The target was a DUF4404 family protein from Pseudoalteromonas.

Target sequence: MEFDVAKTLQDISGQVVGELGDAGSAFAGELGKAFAEKQQSLAELSDAYLSGELDETELKQELAREQKVIEAQLFTLEITAKAAIQKAVNGVMDGLVSTLKGAL

Starting minibinder sequence: SKKEKRDGVLRRITQSDFEKVLAKLEFYEKSDNPETRRLARRLKKELKRAAKTGSTAALAQALDDIISELIAHRIALENQ

Predicted complex (target, then binder):
Amino acid sequence: MEFDVAKTLQDISGQVVGELGDAGSAFAGELGKAFAEKQQSLAELSDAYLSGELDETELKQELAREQKVIEAQLFTLEITAKAAIQKAVNGVMDGLVSTLKGAL
Amino acid sequence: SKKEKRDGVLRRITQSDFEKVLAKLEFYEKSDNPETRRLARRLKKELKRAAKTGSTAALAQALDDIISELIAHRIALENQ
């Protein structure tokens, strides 16, 4: 069964940015770009989880590292909304985990 | 085997992260802030040392530590 990580990330990112309102609009483009650049890595982790090659704990550990990479990328921008950035990135990753667990 | 597929996935992702973080550190080596330059040089040495071990686990741990320090440094700079 094929999991569409690109569509899933796009849907979750849109929801998270929308929930943050004006604060989310300030970095929405860069958030989308950061996740698009990670799409292949996130797809490989998702596939490994869905096929049983990673358990949930291992998946969360690897996603936490990818989250930090994305945060580091976004924090180099001149953005004063660092709490909103952390919340948005964490929200997308939590949504991905939840979606993957539901796909089982 | 599942272990071999898992290890392959982790190796590829860790290598991709290594390349991105190394590029970020090389960018910071040219920063106007001398503390940022010193931090970047130290972290770059640590990252390269971890990569030379050939251990994906060692590299992944070094990446995690290094990225955490970079984020903390950026937050500290923004609070000045």

None of these binders was made or assayed; all structures and binding effects are computed predictions.

## Trial 1: R6->N

Binder R6, in helix 1, lay against target E53 and L54 and formed a salt bridge with E58. With R6->N, the binder was predicted to grip the target worse than the starting design, which was retained. The variant could not be placed reliably on the target. Short, neutral asparagine probably lacked the reach and charge suited to this acidic patch.

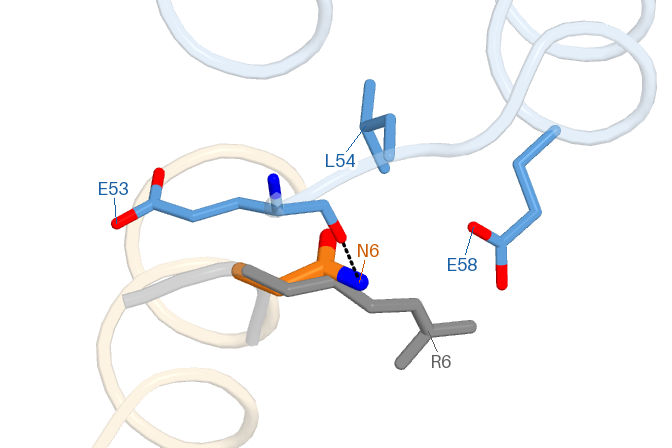
R6->N beside target E53, L54 and E58, with the old side chain gray, the new one orange and target residues blue. Here and below, any dashes link polar atoms that lie close in one sampled model; the text counts only contacts that most of the models share.

## Trial 2: D17->P

Here D17->P was examined, replacing a helix 1 aspartate that paired with target K38 and sat near the like-charged E66. Predicted binding was greatly diminished, and the swap was dropped. No dependable bound arrangement emerged. Proline lacks a backbone amide hydrogen and likely distorted the helix.

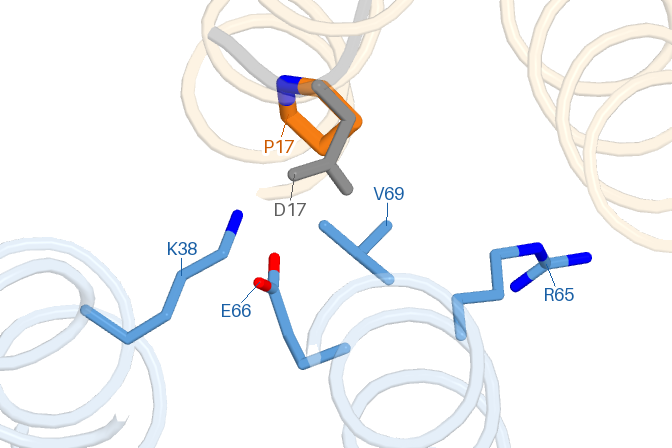
D17->P with target K38, R65, E66 and V69.

## Trial 3: R12->K

Binder R12, in helix 1, formed a salt bridge with target E44. The R12->K variant's computed binding was on par with that of the starting design, so arginine stayed. Lysine rested against E44 and preserved the bridge, suggesting that either positive side chain could serve.

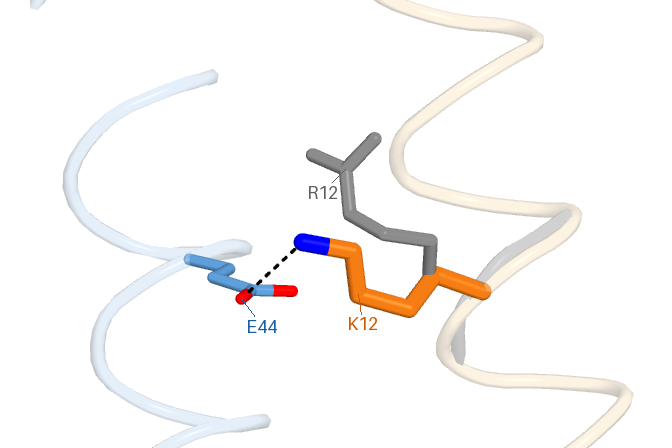
R12->K beside target E44.

## Trial 4: I67->L

Binder I67, in helix 3, contacted target K68 and V69. In silico, I67->L raised affinity greatly, and the variant became the best design so far. Leucine kept the same partners. Elsewhere, binder D17 and K20 gained contact with target V69, and K20 bridged to target E37, while binder I71 lost target A72. Leucine branches farther from the backbone and favors helices, which may have let both helices settle better against the target.

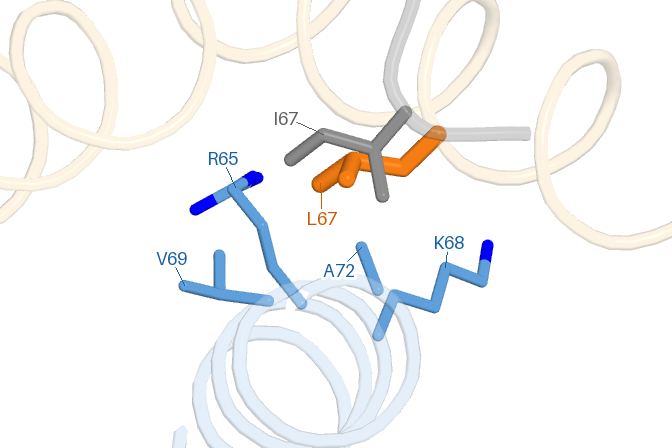
I67->L among target R65, K68, V69 and A72.

## Trial 5: D64->E

Binder D64, in helix 3, made a salt bridge with target K68. Our model suggested that D64->E hindered recognition of the target, and it was not adopted. Glutamate kept the bridge, so the contacts did not explain the decline; its extra length may have fitted less comfortably.

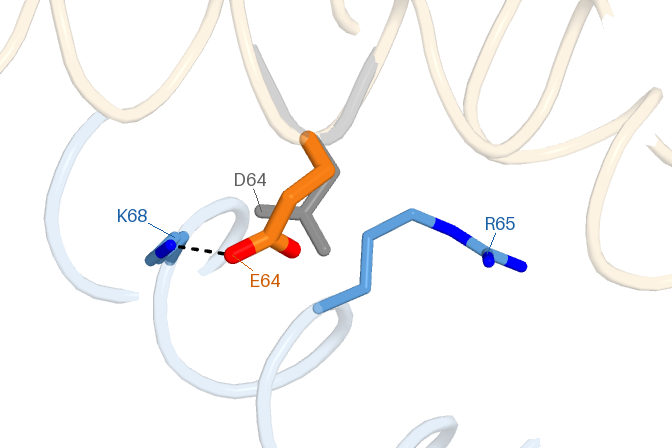
D64->E near target R65 and K68.

## Trial 6: Y28->L

Binder Y28, in helix 1, leaned on target T76. With Y28->L, the modelled grip was worse, and tyrosine was kept. Leucine made no lasting contact. Binder K20, F27 and E78 lost links to target V69, T76 and the K82 backbone, respectively, although binder K24 and R74 gained hydrogen bonds to the target backbone. A flat ring may have supported this edge of the interface better.

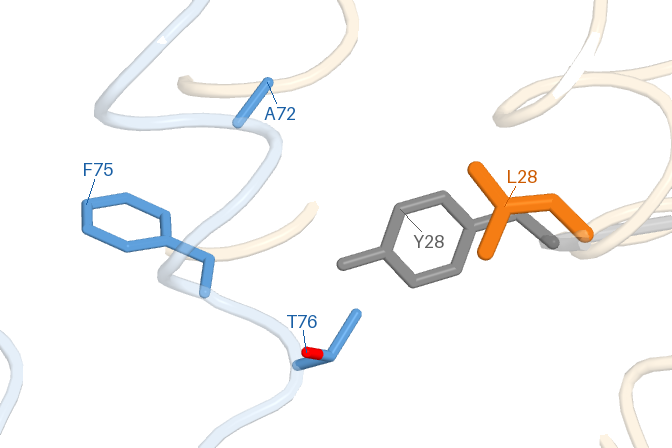
Y28->L with target A72, F75 and T76.

## Trial 7: I71->L

Here I71->L was examined, at a helix 3 position touching target K68 and F75. Computed binding was diminished, and the swap was set aside. Leucine additionally reached target E71 and A72, but binder E78 lost its hydrogen bond to the backbone of target K82. Isoleucine's shape may have seated this end of the helix better.

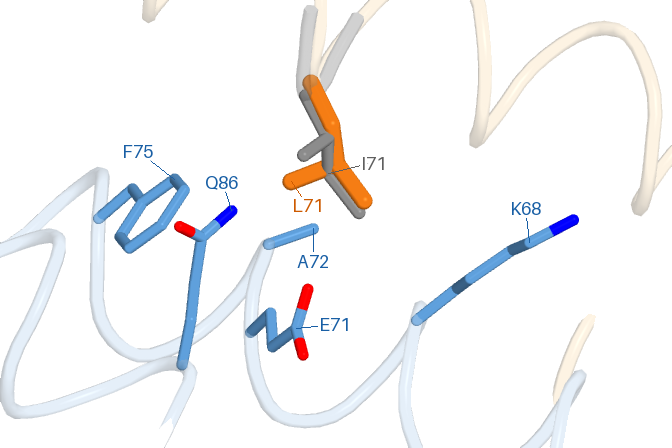
I71->L among target K68, E71, A72, F75 and Q86.

## Trial 8: I13->V

Binder I13, in helix 1, sat against target S41 and L45. The I13->V variant's predicted binding was stronger than that of the best design so far, and the swap was carried forward alongside I67->L. Valine held both contacts, and binder V9 now also touched target L45. Losing a methylene group plausibly let the helix approach more closely.

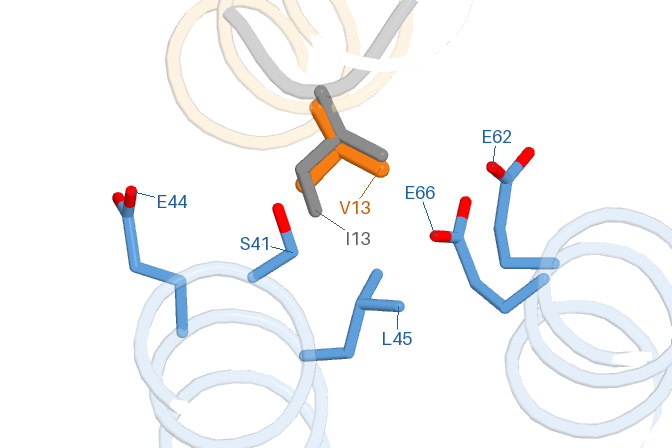
I13->V with target S41, E44, L45, E62 and E66.

## Trial 9: L70->K

Binder L70, in helix 3, only grazed target A72. In silico, L70->K lowered affinity sharply and was discarded. Lysine found no stable partner. Binder D64 switched its bridge from target K68 to R65, while binder F27 left target T76 and binder A60 lost its backbone hydrogen bond to target R65. Leucine may have supported the binder's own hydrophobic packing, which a charge would disturb.

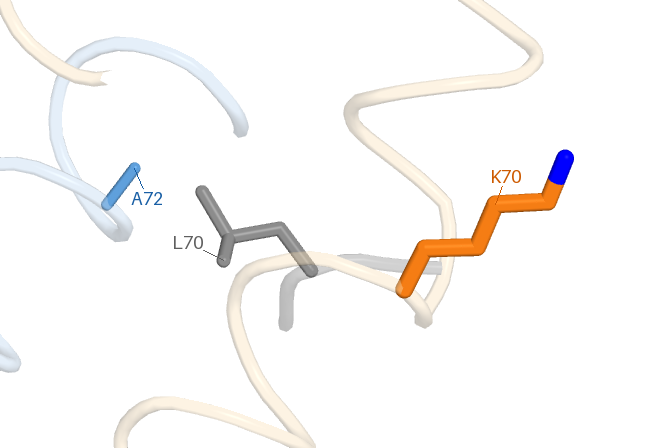
L70->K beside target A72.

## Trial 10: K20->Q

Binder K20, in helix 1, lay along target K38 and V69. Our model suggested that K20->Q left recognition essentially unchanged, so lysine remained. Glutamine kept both contacts and hydrogen-bonded to K38, while binder K24 gained a hydrogen bond to target Q73. A positive charge therefore seemed dispensable here.

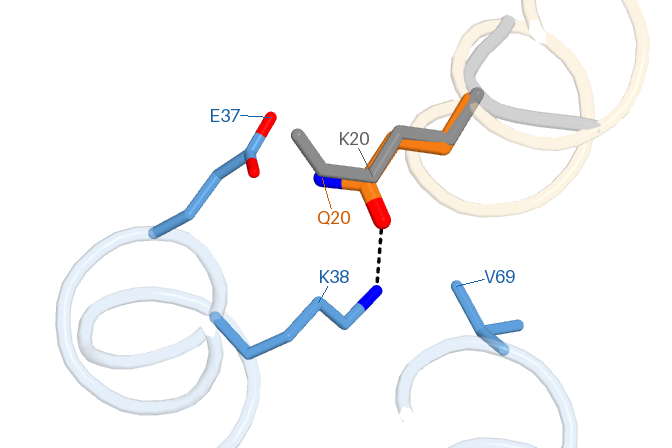
K20->Q near target E37, K38 and V69.

## Trial 11: L10->V

Binder L10, in helix 1, touched target E62. With L10->V, the binder was expected to grip about the same, and the swap was not kept. Valine still reached E62, suggesting that this contact did not require leucine's length.

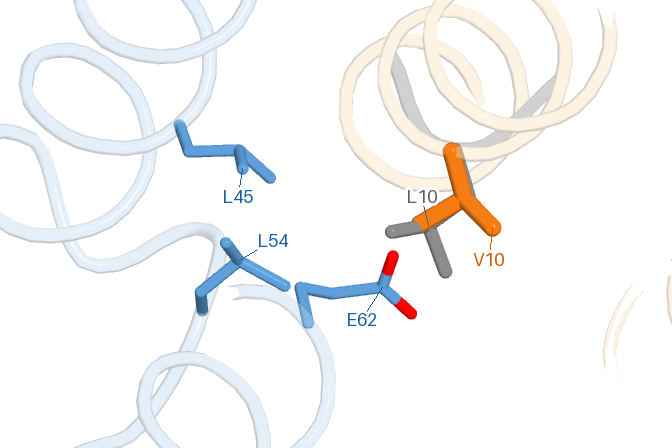
L10->V with target L45, L54 and E62.

## Trial 12: L67->W

Here L67->W was examined, replacing the helix 3 leucine nestled against target K68 and V69. Modelled binding was severely diminished, and leucine stayed. Tryptophan left V69 and spread across target K68, E71, A72 and F75. Binder K20 and F27 lost target V69 and T76, respectively, and binder S68 lost its hydrogen bond to target K68. The bulky ring probably pushed its neighbors out of position.

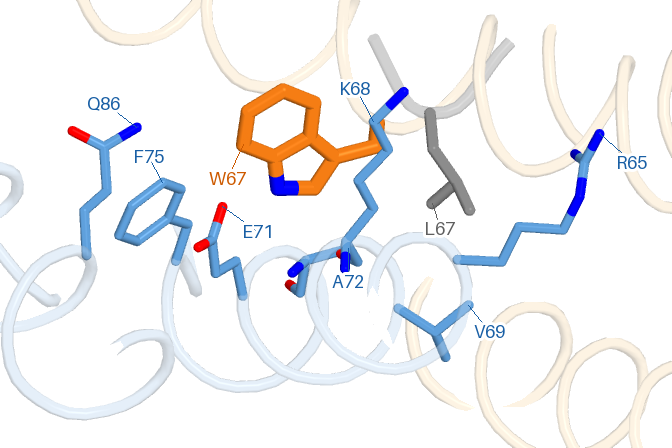
L67->W among target K68, V69, E71, A72 and F75.

## Trial 13: I71->T

Binder I71 rested on target K68 and F75. The I71->T variant's computed binding was far weaker than that of the best design so far, and it was dropped. Threonine held no persistent contact, and binder D64 and S68 lost their polar links to target K68, with D64 turning to target R65. Threonine is branched like isoleucine but smaller and polar, so lost hydrophobic surface was the likely cause.

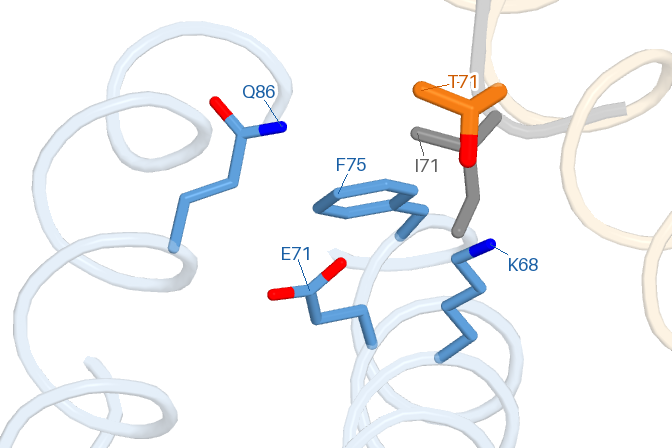
I71->T with target K68, E71, F75 and Q86.

## Trial 14: L10->I

Binder L10 abutted target E62. In silico, L10->I did not appreciably alter affinity, and leucine was retained. Isoleucine made the same contact, as valine had, implying little sensitivity to branching at this site.

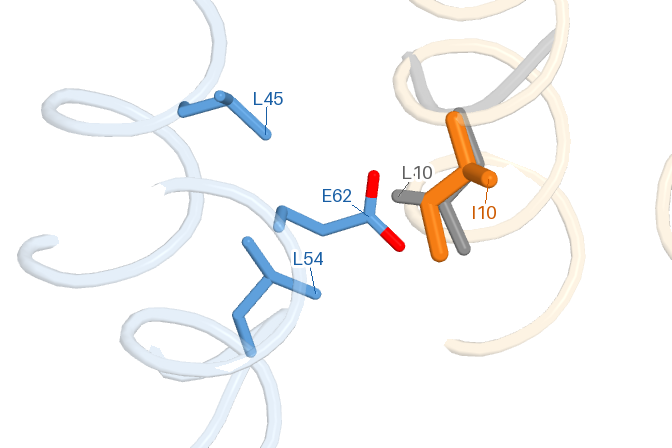
L10->I near target L45, L54 and E62.

## Trial 15: K3->E

Binder K3, near the start of helix 1, had no consistent target partner. Our model suggested that K3->E did not affect recognition, and it was not carried forward. Glutamate likewise stayed clear of the target, which probably explained why the charge reversal was tolerated.

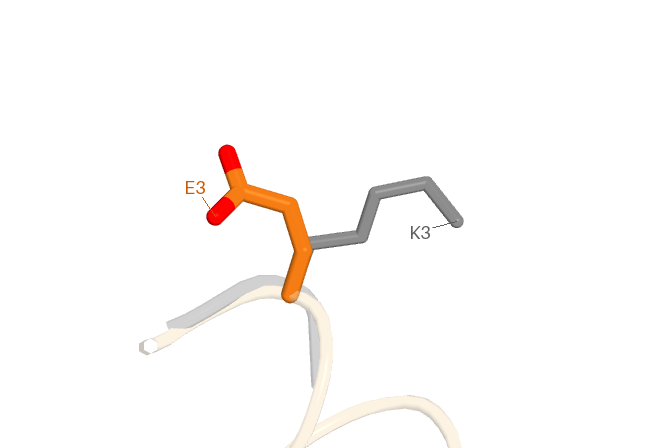
K3->E, with no target residue close enough to be drawn.

## Trial 16: L67->R

Binder L67 sat against target K68 and V69. With L67->R, the predicted grip was far worse, and leucine was kept. The modelled complex was too uncertain to assign contacts. Arginine would bring a long, positive side chain to a snug nonpolar contact near target R65 and K68, likely causing crowding and repulsion.

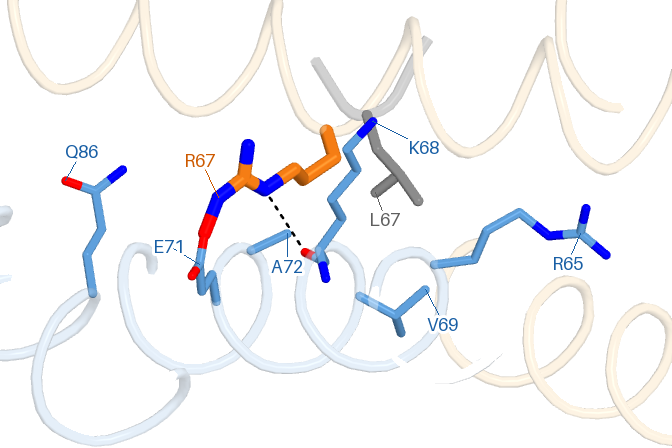
L67->R among target R65, K68, V69, E71 and A72.

## Trial 17: Y28->H

In the best design so far, binder Y28 only brushed target A72, F75 and T76. When Y28->H was examined, computed binding was essentially unaffected, so tyrosine stayed. Histidine lightly touched T76, and binder D64 gained a salt bridge to target R65. Set beside the leucine result, this suggested a preference for an aromatic ring.

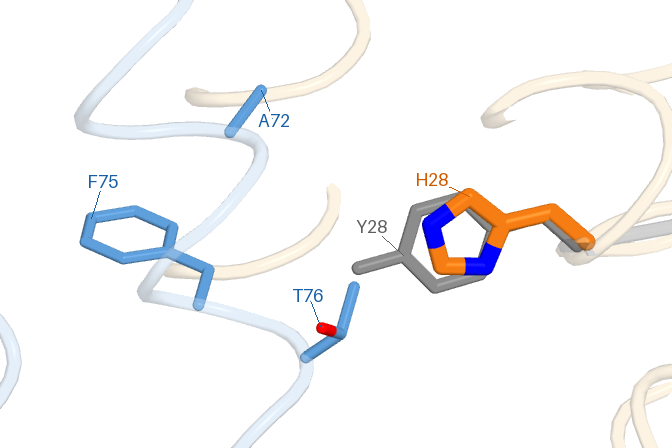
Y28->H beside target A72, F75 and T76.

## Trial 18: V9->M

Binder V9, in helix 1, contacted target E44 and L45. The V9->M variant's predicted binding was comparable to that of the best design so far, and valine remained. Methionine kept those partners and extended to target L54, while binder R6 gained contact with target E53. The cost of ordering a flexible side chain may have offset the added contact.

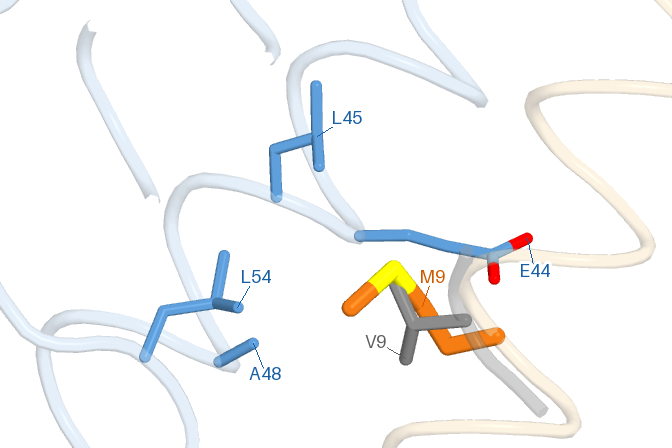
V9->M with target E44, L45, A48 and L54.

## Trial 19: D64->N

Binder D64 was salt-bridged to target K68. In silico, D64->N left affinity about the same and was not adopted. Asparagine hydrogen-bonded to K68 instead. Target R65 exchanged its hydrogen bond to the binder's A60 backbone for links to binder T14 and D17. Given the decline with glutamate, length appeared to matter more than charge.

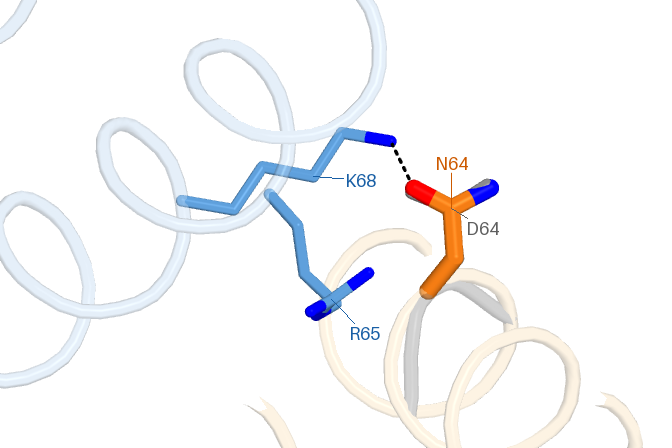
D64->N near target R65 and K68.

## Final design

The best design overall carried I13->V and I67->L and was predicted to bind far better than the start, with a confidently modelled interface.

Final sequence: SKKEKRDGVLRRVTQSDFEKVLAKLEFYEKSDNPETRRLARRLKKELKRAAKTGSTAALAQALDDILSELIAHRIALENQ

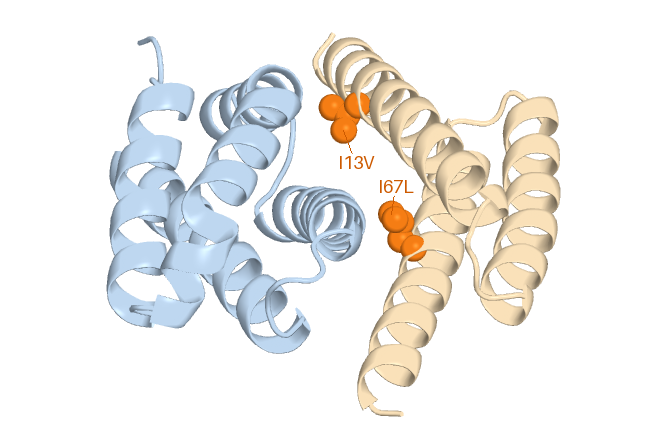
The final complex, with the target pale blue, the binder pale orange and the I13->V and I67->L side chains as orange spheres.

## What the predictions favor

The predictions favor closely fitted hydrophobic side chains on binder helix 3: leucine at 67 against target K68 and V69, isoleucine at 71 against target K68 and F75, and a supporting leucine at 70. Beside them, binder position 64 suits a short polar partner for target K68, either aspartate or asparagine.

On binder helix 1, they favor a compact valine at 13 against target S41 and L45, arginine at 6 for target E58, and an aromatic ring at 28. Arginine or lysine at 12 pairs with target E44, and aspartate at 17 with target K38. Binder positions 3, 9, 10 and 20 tolerated the swaps tried, without benefit.

The predictions argue against proline within helix 1, asparagine at 6, leucine at 28 or 71, glutamate at 64, a bulky or positive residue at 67, lysine at 70 and a small polar residue at 71. At positions 67 and 71, they favor a matching shape over a side chain that merely touches more of the target.